Mutations in a nanobody designed against a DUF1902 protein

The target was a DUF1902 domain-containing protein from the Parcubacteria group: MENTPKKGQYRWLVFKKGEEWIAAALEFNIVEVGDDPKKVLYELEQSVRGYIEATSEIKDFRPQLVNQILNQSPEEEYEKLWYQLMERSQKREPVPSYVFDFGTRNLAVNA

The starting binder was a nanobody of 126 residues: EVQLVESGGGVVQPGGSLRLSCAASGFFFDFHNMYWYRQAAGIERELIASISSGGTTKYVDSVKGRFTISRDNSENTMYLQMNSLRAEDTGLYYCAKNRGAFDDPDYEPDPAYLVWGQGTLVTVSS

The predicted pose of the binder on its target:
């Protein structure tokens, strides 16, 4: 599904890299970093909310620009981890210990 | 580490009530759809109720009007209020979640890929 300011979803990940927790929203390439997985997810949610709000306030609205803002190609590291998680789920393998949680989130819930 | 711990099962007479709880930890409970399944002896586990991350509820026809699923995100706990219990409600009751937090109230869970609690036994007999 292609995202618009009012419809769609984004993939998110919360995982540990070194000593830090990373929360990433893949379709927006938004990243929050910190020492607590719940805090970084909260900060990510706030950052995504602000990002979507700013997009909806664009005065010279053009669909191609809005689409490029909301449907970015994810950074390779995060997309590789996402597909690794999908593959492990299909194989009924455990989630890696460095991943706290992951999922999808609807844009409308976040707006 | 993900944990789902059911409680509140017991023995009750037909027409009685029980309230089940599922205490959750090790994941972002607020973001997850949550499910109640039950299993009678010799039968596959059946989905009986679901509650989305946003609070949307669904029930199978056999429990609709008698059972109420709810959640308390501040306590990381899901509940199942069971009223007007019948003998056919006897079984082992499980809470479950998808491995990831898929924010779709219509997401159909696949039992092969769910994370399960240990179950709590409900016996309805006179």
């Amino acid at each position: 599904m292609e995202n618009t300011p009012k419809k769609g979803q984004y993939r998110w990940l919360v995982f540990k890299k070194g000593e830090e927790w990373i929360a990433a929203a893949l379709e927006f390439n938004i990243v929050e970093v910190g020492d607590d997985p719940k805090k970084v997810l909260y900060e990510l949610e706030q950052s995504v909310r602000g990002y979507i709000e700013a997009t909806s306030e664009i005065k010279d609205f053009r669909p191609q620009l809005v689409n490029q803002i909301l449907n970015q190609s994810p950074e390779e590291e995060y997309e590789k981890l996402w597909y690794q998680l999908m593959e492990r789920s299909q194989k009924r393998e455990p989630v890696p210990s460095y991943v706290f949680d992951f999922g999808t989130r609807n844009l409308a819930v976040n707006a | 580490e993900v944990q789902l711990v059911e409680s509140g099962g017991g023995v009750v007479q037909p027409g009685g009530s029980l309230r089940l709880s599922c205490a959750a930890s090790g994941f972002f409970f607020d973001f997850h759809n949550m499910y109640w399944y039950r299993q009678a002896a010799g039968i596959e586990r059946e989905l009986i109720a679901s509650i989305s991350s946003g609070g949307t509820t669904k029930y199978v026809d056999s429990v609709k009007g008698r059972f109420t699923i709810s959640r308390d995100n501040s306590e990381n706990t899901m509940y199942l209020q069971m009223n007007s219990l019948r003998a056919e409600d006897t079984g082992l009751y499980y809470c479950a979640k998808n491995r990831g937090a898929f924010d779709d109230p219509d997401y159909e869970p696949d039992p092969a890929y769910l994370v399960w609690g240990q179950g709590t036994l409900v016996t309805v007999s006179s």

The site took in the target's strand residues Trp12 and Phe100 to Asn106, helical patches around Leu41 and Ser89, and a loop from Arg92 to Val95. The nanobody met it with two of its binding loops, CDR1 and CDR3. Numbering runs sequentially along each chain and follows no antibody scheme. Every structure and outcome here was computed, and none was measured. Each round made one mutation in the working design, meaning the best design up to that point.

Round 1 tried Phe28Asn in CDR1. The phenylalanine had rested against the target's Trp12, Val14, Pro37, Lys38, Leu41, Phe100 and Asp101, with its backbone hydrogen-bonded to Asp101. Of the two designs, the starting one was the better predicted binder. Asparagine kept the backbone bond but reached only Leu41, Phe100 and Asp101. Its polar amide probably suited this largely greasy patch poorly.

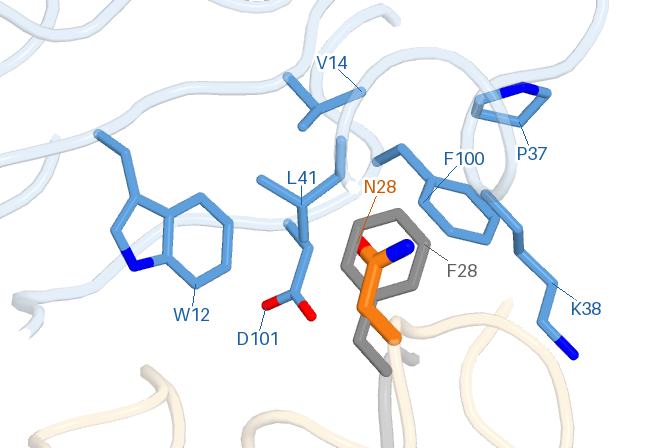
Phe28Asn is shown with the old side chain gray, the new one orange, and target residues including Trp12, Leu41, Phe100 and Asp101 blue. Each close-up shows one of several predicted models, with close polar atoms joined by dashes; the description keeps to bonds found in a majority of the models.

Round 2 tried Arg99Tyr in CDR3. The arginine had lain against the target's Ser89 and Arg92 and hydrogen-bonded to the backbone of Arg92 and Glu93. Predicted affinity increased, and the variant became the working design. Tyrosine nestled among the target's Leu85, Arg88, Ser89, Pro94, Val95 and Phe102, bonding to the backbone from Glu93 to Val95. The ring likely filled this hollow better, and removing a positive charge near the target's arginines may also have helped.

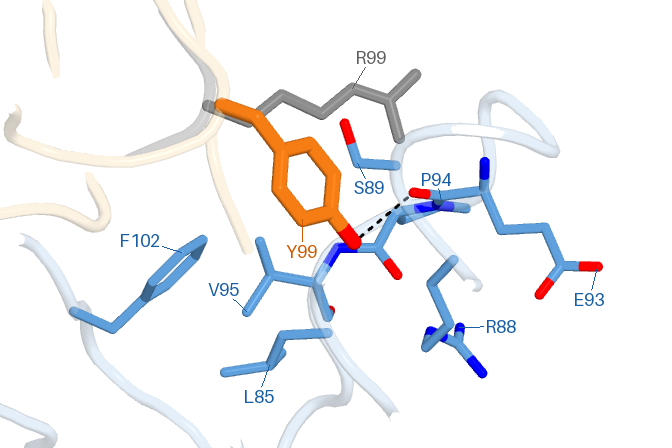
Arg99Tyr is shown with the target's Leu85, Arg88, Ser89, Glu93, Pro94, Val95 and Phe102.

Round 3 tried Ala112Ser in CDR3, where the alanine's backbone had hydrogen-bonded to the target's Arg92. The mutation did essentially nothing to predicted binding and was set aside. Serine added a side-chain bond to Arg92, while the binder's Asp103 lost a backbone bond with the target's Thr104, so the changes may have offset each other.

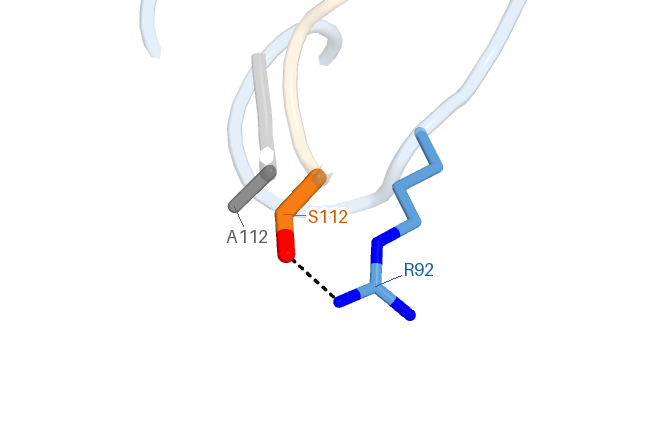
Ala112Ser is shown beside the target's Arg92.

Round 4 tried Tyr113Lys in CDR3, replacing a ring that had leaned on the target's Ser89 and Gln90. Grafting it onto the working design left the modelled grip unchanged, and tyrosine stayed. Lysine only grazed those residues, suggesting that the ring's packing contributed little.

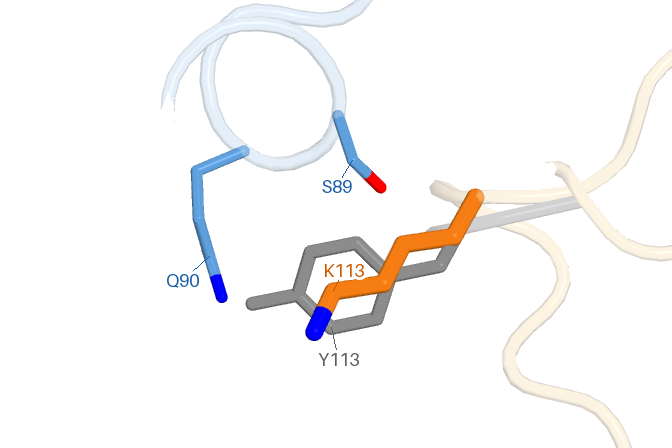
Tyr113Lys is shown with the target's Ser89 and Gln90.

Round 5 tried Ala101Lys in CDR3. The alanine had sat against the target's Trp12 and paired its backbone with that of the target's Phe102 and Thr104. With lysine included, the binder was expected to fall far short of the working design, and the mutation was dropped. The variant could not be placed reliably on the target, so its contacts were unknown. A long, charged side chain plausibly had no room where the backbones ran so close.

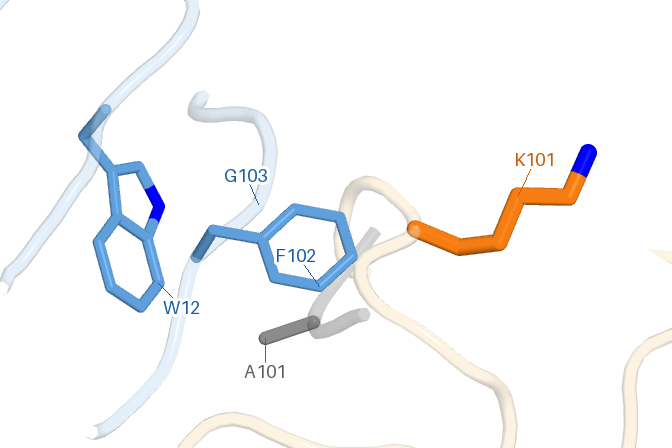
The Ala101Lys variant is laid onto the earlier design's pose, with the target's Trp12, Phe102 and Gly103.

Round 6 tried Phe27Gly in CDR1, where the phenylalanine had only brushed the target's Phe100 and Asp101. Predicted binding worsened greatly, and phenylalanine stayed. Glycine made similarly faint contact, and the binder's Ala112 lost its bond to the target's Arg92. These contacts hardly explained so large a drop. Swapping a bulky ring for flexible glycine may have unsettled the shape of CDR1.

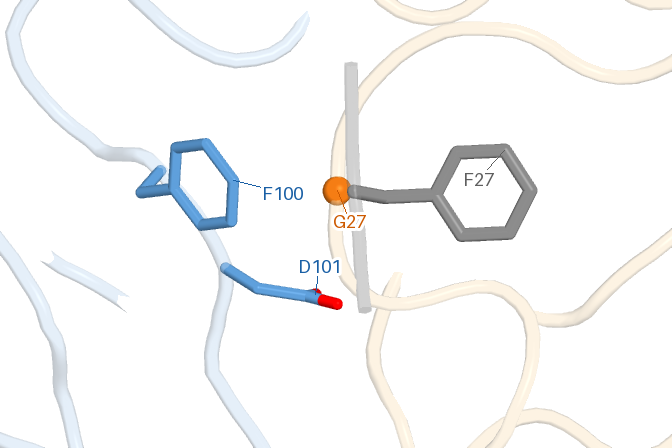
Phe27Gly is shown with the target's Phe100 and Asp101.

Round 7 tried Tyr113His, at the tyrosine lying against the target's Ser89 and Gln90. Neither the variant nor the working design emerged as the better predicted binder, so nothing was carried forward. Histidine touched the same residues, and a smaller ring apparently served equally well.

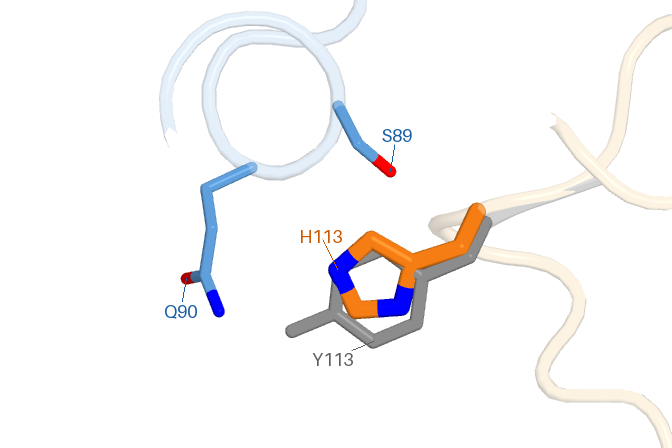
Tyr113His is shown with the target's Ser89 and Gln90.

Round 8 tried Phe28Tyr, adding a hydroxyl to the ring in the target's patch around Trp12, Leu41 and Phe100. Computed affinity decreased, and the variant was discarded. Tyrosine kept the backbone bond to the target's Asp101 but packed against only Lys38, Leu41 and Phe100. The polar hydroxyl was probably hard to accommodate, shifting the ring away from Trp12 and Val14.

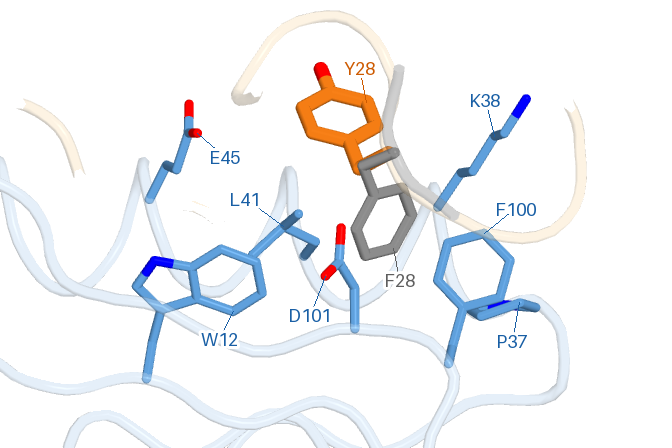
Phe28Tyr is shown with target residues including Trp12, Lys38, Leu41, Phe100 and Asp101.

Round 9 tried Gly26Tyr in CDR1, where glycine had scarcely reached the target's Phe100. The effect on predicted binding was negligible, and glycine stayed. Tyrosine lay against Phe100 and bonded to the backbone of the target's Ser97, while the binder's Phe27 settled onto the target's Asp101. The binder's Ala112 lost its bond to the target's Arg92, which may have balanced these gains.

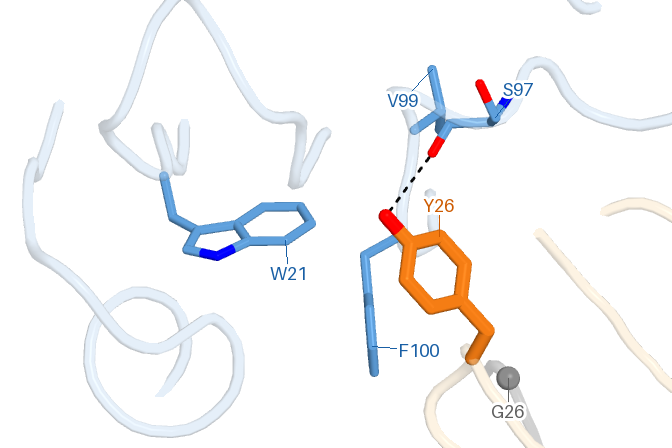
Gly26Tyr is shown with the target's Trp21, Ser97, Val99 and Phe100.

Round 10 tried Ala112Glu, at the alanine whose backbone held the target's Arg92. Adding it left the predicted hold on the target as it was, and it was not kept. The bond to Arg92 persisted with no salt bridge, and the binder's Asp103 again lost a backbone bond with the target's Thr104. An opposite charge nearby seemed to offer little without direct pairing.

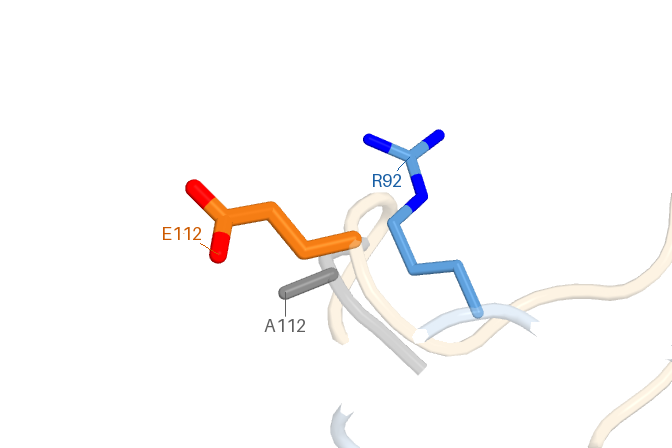
Ala112Glu is shown beside the target's Arg92.

Round 11 tried Phe28Ala, removing the ring that had touched the target's Trp12, Leu41, Phe100 and their neighbours. With alanine in place, the binder was expected to outbind the working design, and it took over that role. Alanine contacted only the target's Asp101, keeping the backbone bond. In CDR3, the binder's Phe102 gained contact with the target's Gly103, and Asp103 gained a salt bridge to the target's Arg105 while losing backbone bonds to Thr104 and Asn106. A small nonpolar residue may have let the loops seat differently without putting a polar group in the greasy patch.

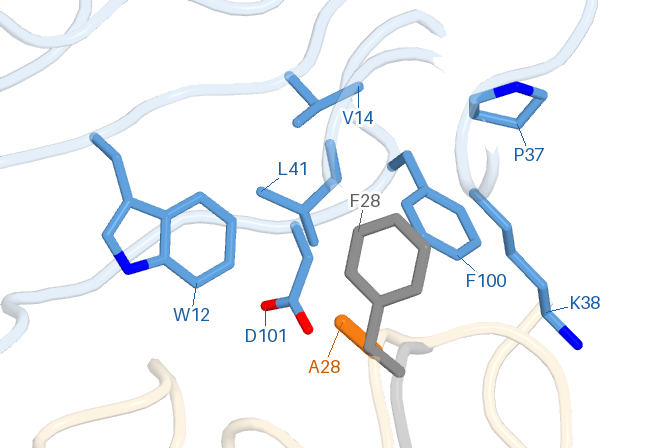
Phe28Ala is shown with target residues including Trp12, Val14, Leu41, Phe100 and Asp101.

Round 12 tried Phe102Ile in the binder's CDR3. The old ring had contacted the target's Trp82, Phe102, Gly103 and Thr104. Modelled binding improved, and isoleucine joined Tyr99 and Ala28 in the working design. It merely skimmed the target's Thr104, while the binder's Asp103 gained contact with the target's Asn106. The contacts did not readily explain the gain, though a beta-branched residue may have favoured an extended backbone beside the target's strand.

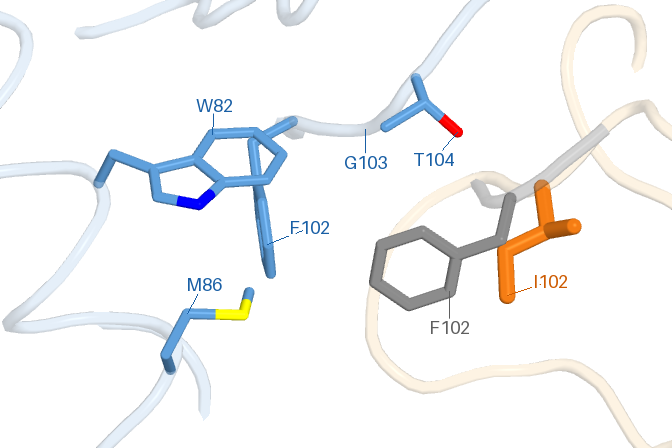
The binder's Phe102Ile is shown with the target's Trp82, Met86, Phe102, Gly103 and Thr104.

Round 13 tried Ala28His, at the alanine that touched only the target's Asp101. Of the two, the working design was by far the better predicted binder, and it was retained. Histidine kept the backbone bond and extended to the target's Leu41 and Phe100. As with asparagine and tyrosine, the likely cost was placing polar atoms against nonpolar side chains.

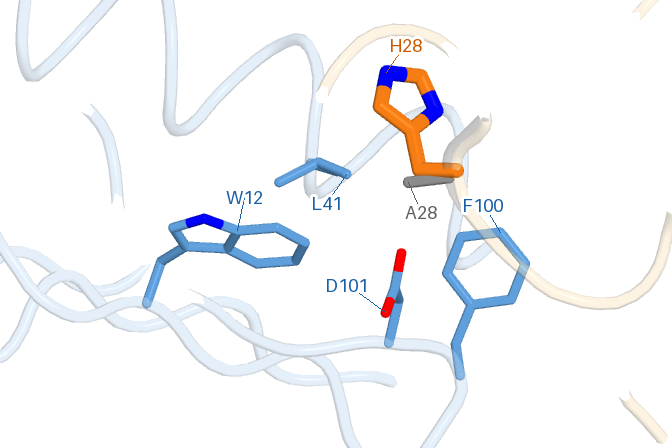
Ala28His is shown with the target's Trp12, Leu41, Phe100 and Asp101.

Round 14 tried Ala112Asp, where alanine still bonded through its backbone to the target's Arg92. Predicted affinity matched that of the working design, which stood. Aspartate made the same bond, and the binder's Asp103 gained one to the target's Asn106. Position 112 appeared to act through its backbone, whichever side chain was tried.

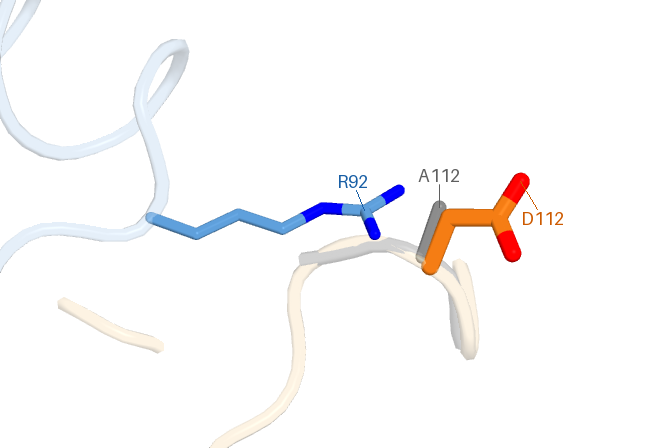
Ala112Asp is shown beside the target's Arg92.

Round 15 tried Tyr113Asn, at a tyrosine that by then rested only on the target's Gln90. The mutation made essentially no difference to computed binding and was left out. Asparagine made only glancing contact with the target's Ser89, again suggesting a peripheral position.

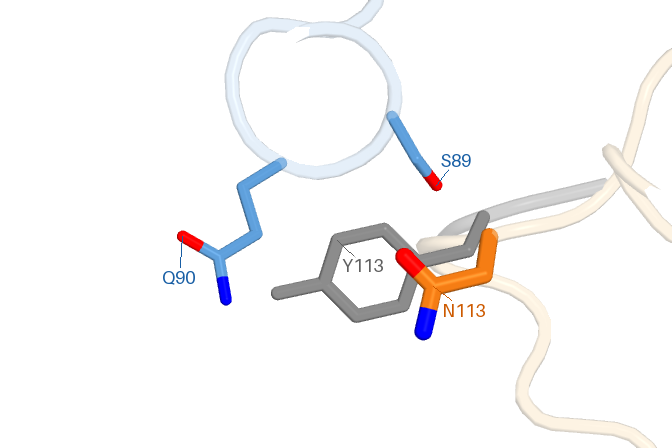
Tyr113Asn is shown with the target's Ser89 and Gln90.

Round 16 tried Tyr99Asn. The tyrosine had fitted against the target's Arg88, Ser89, Val95 and Phe102 and bonded to the backbone of Glu93 and Val95. Introducing asparagine loosened the predicted grip, so tyrosine stayed. Asparagine bonded to Ser89 and still touched the target's Phe102, but it was probably too short to fill the hollow or reach the loop backbone.

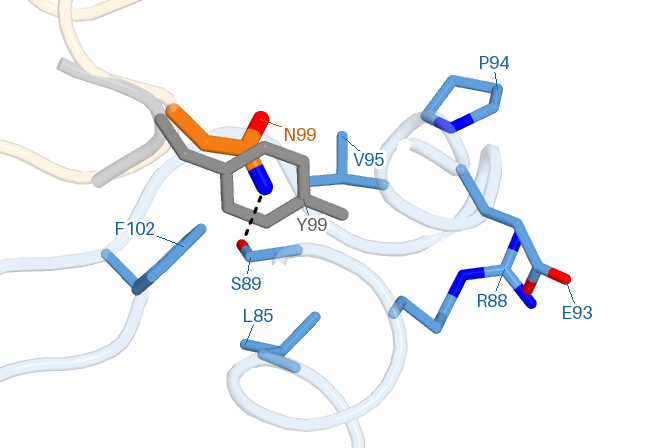
Tyr99Asn is shown with target residues including Arg88, Ser89, Glu93, Val95 and Phe102.

Round 17 tried Asp103Phe in CDR3. The aspartate had lain against the target's Arg105 and Asn106 and hydrogen-bonded to the latter's backbone. Carrying phenylalanine, the binder was predicted to underperform the working design by a wide margin, and aspartate stayed. The ring touched both residues and a backbone bond to the target's Thr104 appeared, but the bond to Asn106 was gone. Losing that bond and the negative charge beside Arg105 was the likely cause.

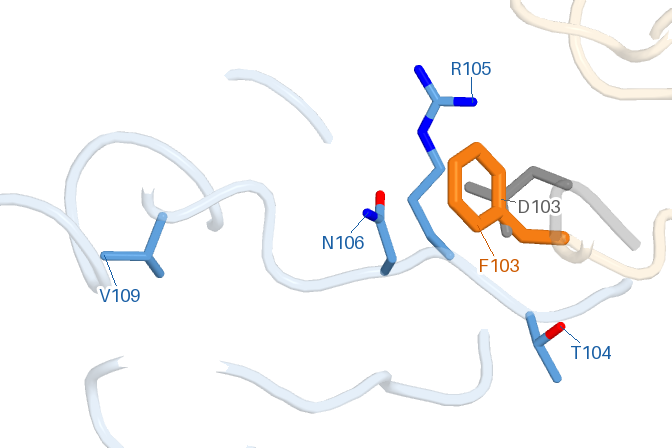
Asp103Phe is shown with the target's Thr104, Arg105, Asn106 and Val109.

Round 18 tried Phe31Tyr in CDR1, where the ring had sat among the target's Trp12, Leu41, Glu45 and Arg105. Predicted binding held steady, and phenylalanine stayed. Tyrosine kept those contacts and bonded to Glu45, while the binder's Asp103 gained a bond to the target's Asn106. The new bonds may only have replaced ones otherwise made with water.

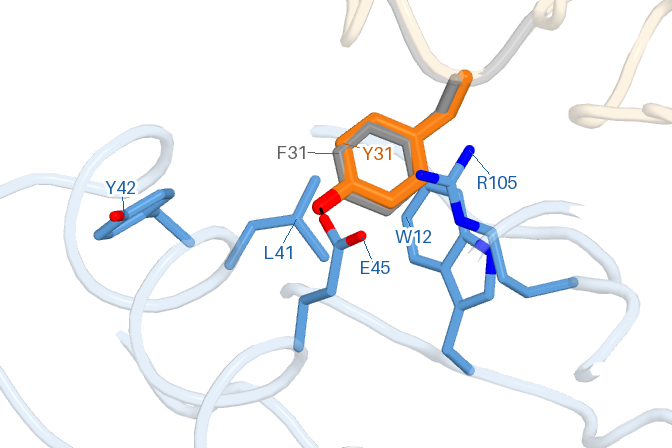
Phe31Tyr is shown with the target's Trp12, Leu41, Tyr42, Glu45 and Arg105.

The best design overall carried Phe28Ala, Arg99Tyr and Phe102Ile, and was predicted to bind far better than the starting nanobody: EVQLVESGGGVVQPGGSLRLSCAASGFAFDFHNMYWYRQAAGIERELIASISSGGTTKYVDSVKGRFTISRDNSENTMYLQMNSLRAEDTGLYYCAKNYGAIDDPDYEPDPAYLVWGQGTLVTVSS

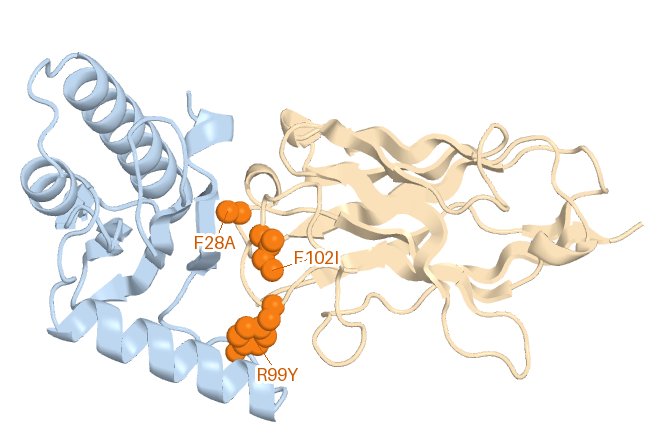
The whole final complex is shown with the target pale blue, the binder pale orange, and the side chains that differ from the start as orange spheres.

The predictions favoured a binder whose CDR3 lay closely along the target's strand from Phe102 to Asn106. On the binder, that meant a small alanine at 101 against the target's Trp12, isoleucine over phenylalanine at 102, and an acidic aspartate at 103 beside the target's Arg105 and Asn106. They also favoured tyrosine at binder position 99, combining aromatic packing with hydrogen bonds to the target's loop backbone. In CDR1 they favoured small, nonpolar alanine at 28 and keeping phenylalanine at 27, while either aromatic residue tried served at 31. The binder's His32 bonded to the target's Asp101 but was never varied.

Binder positions 26, 112 and 113 tolerated the mutations tried without predicted gain. The choices to avoid, according to the predictions, were side chains bearing polar groups at 28, glycine at 27, arginine or a short amide at 99, a long charged residue at 101, and a bulky nonpolar ring at 103.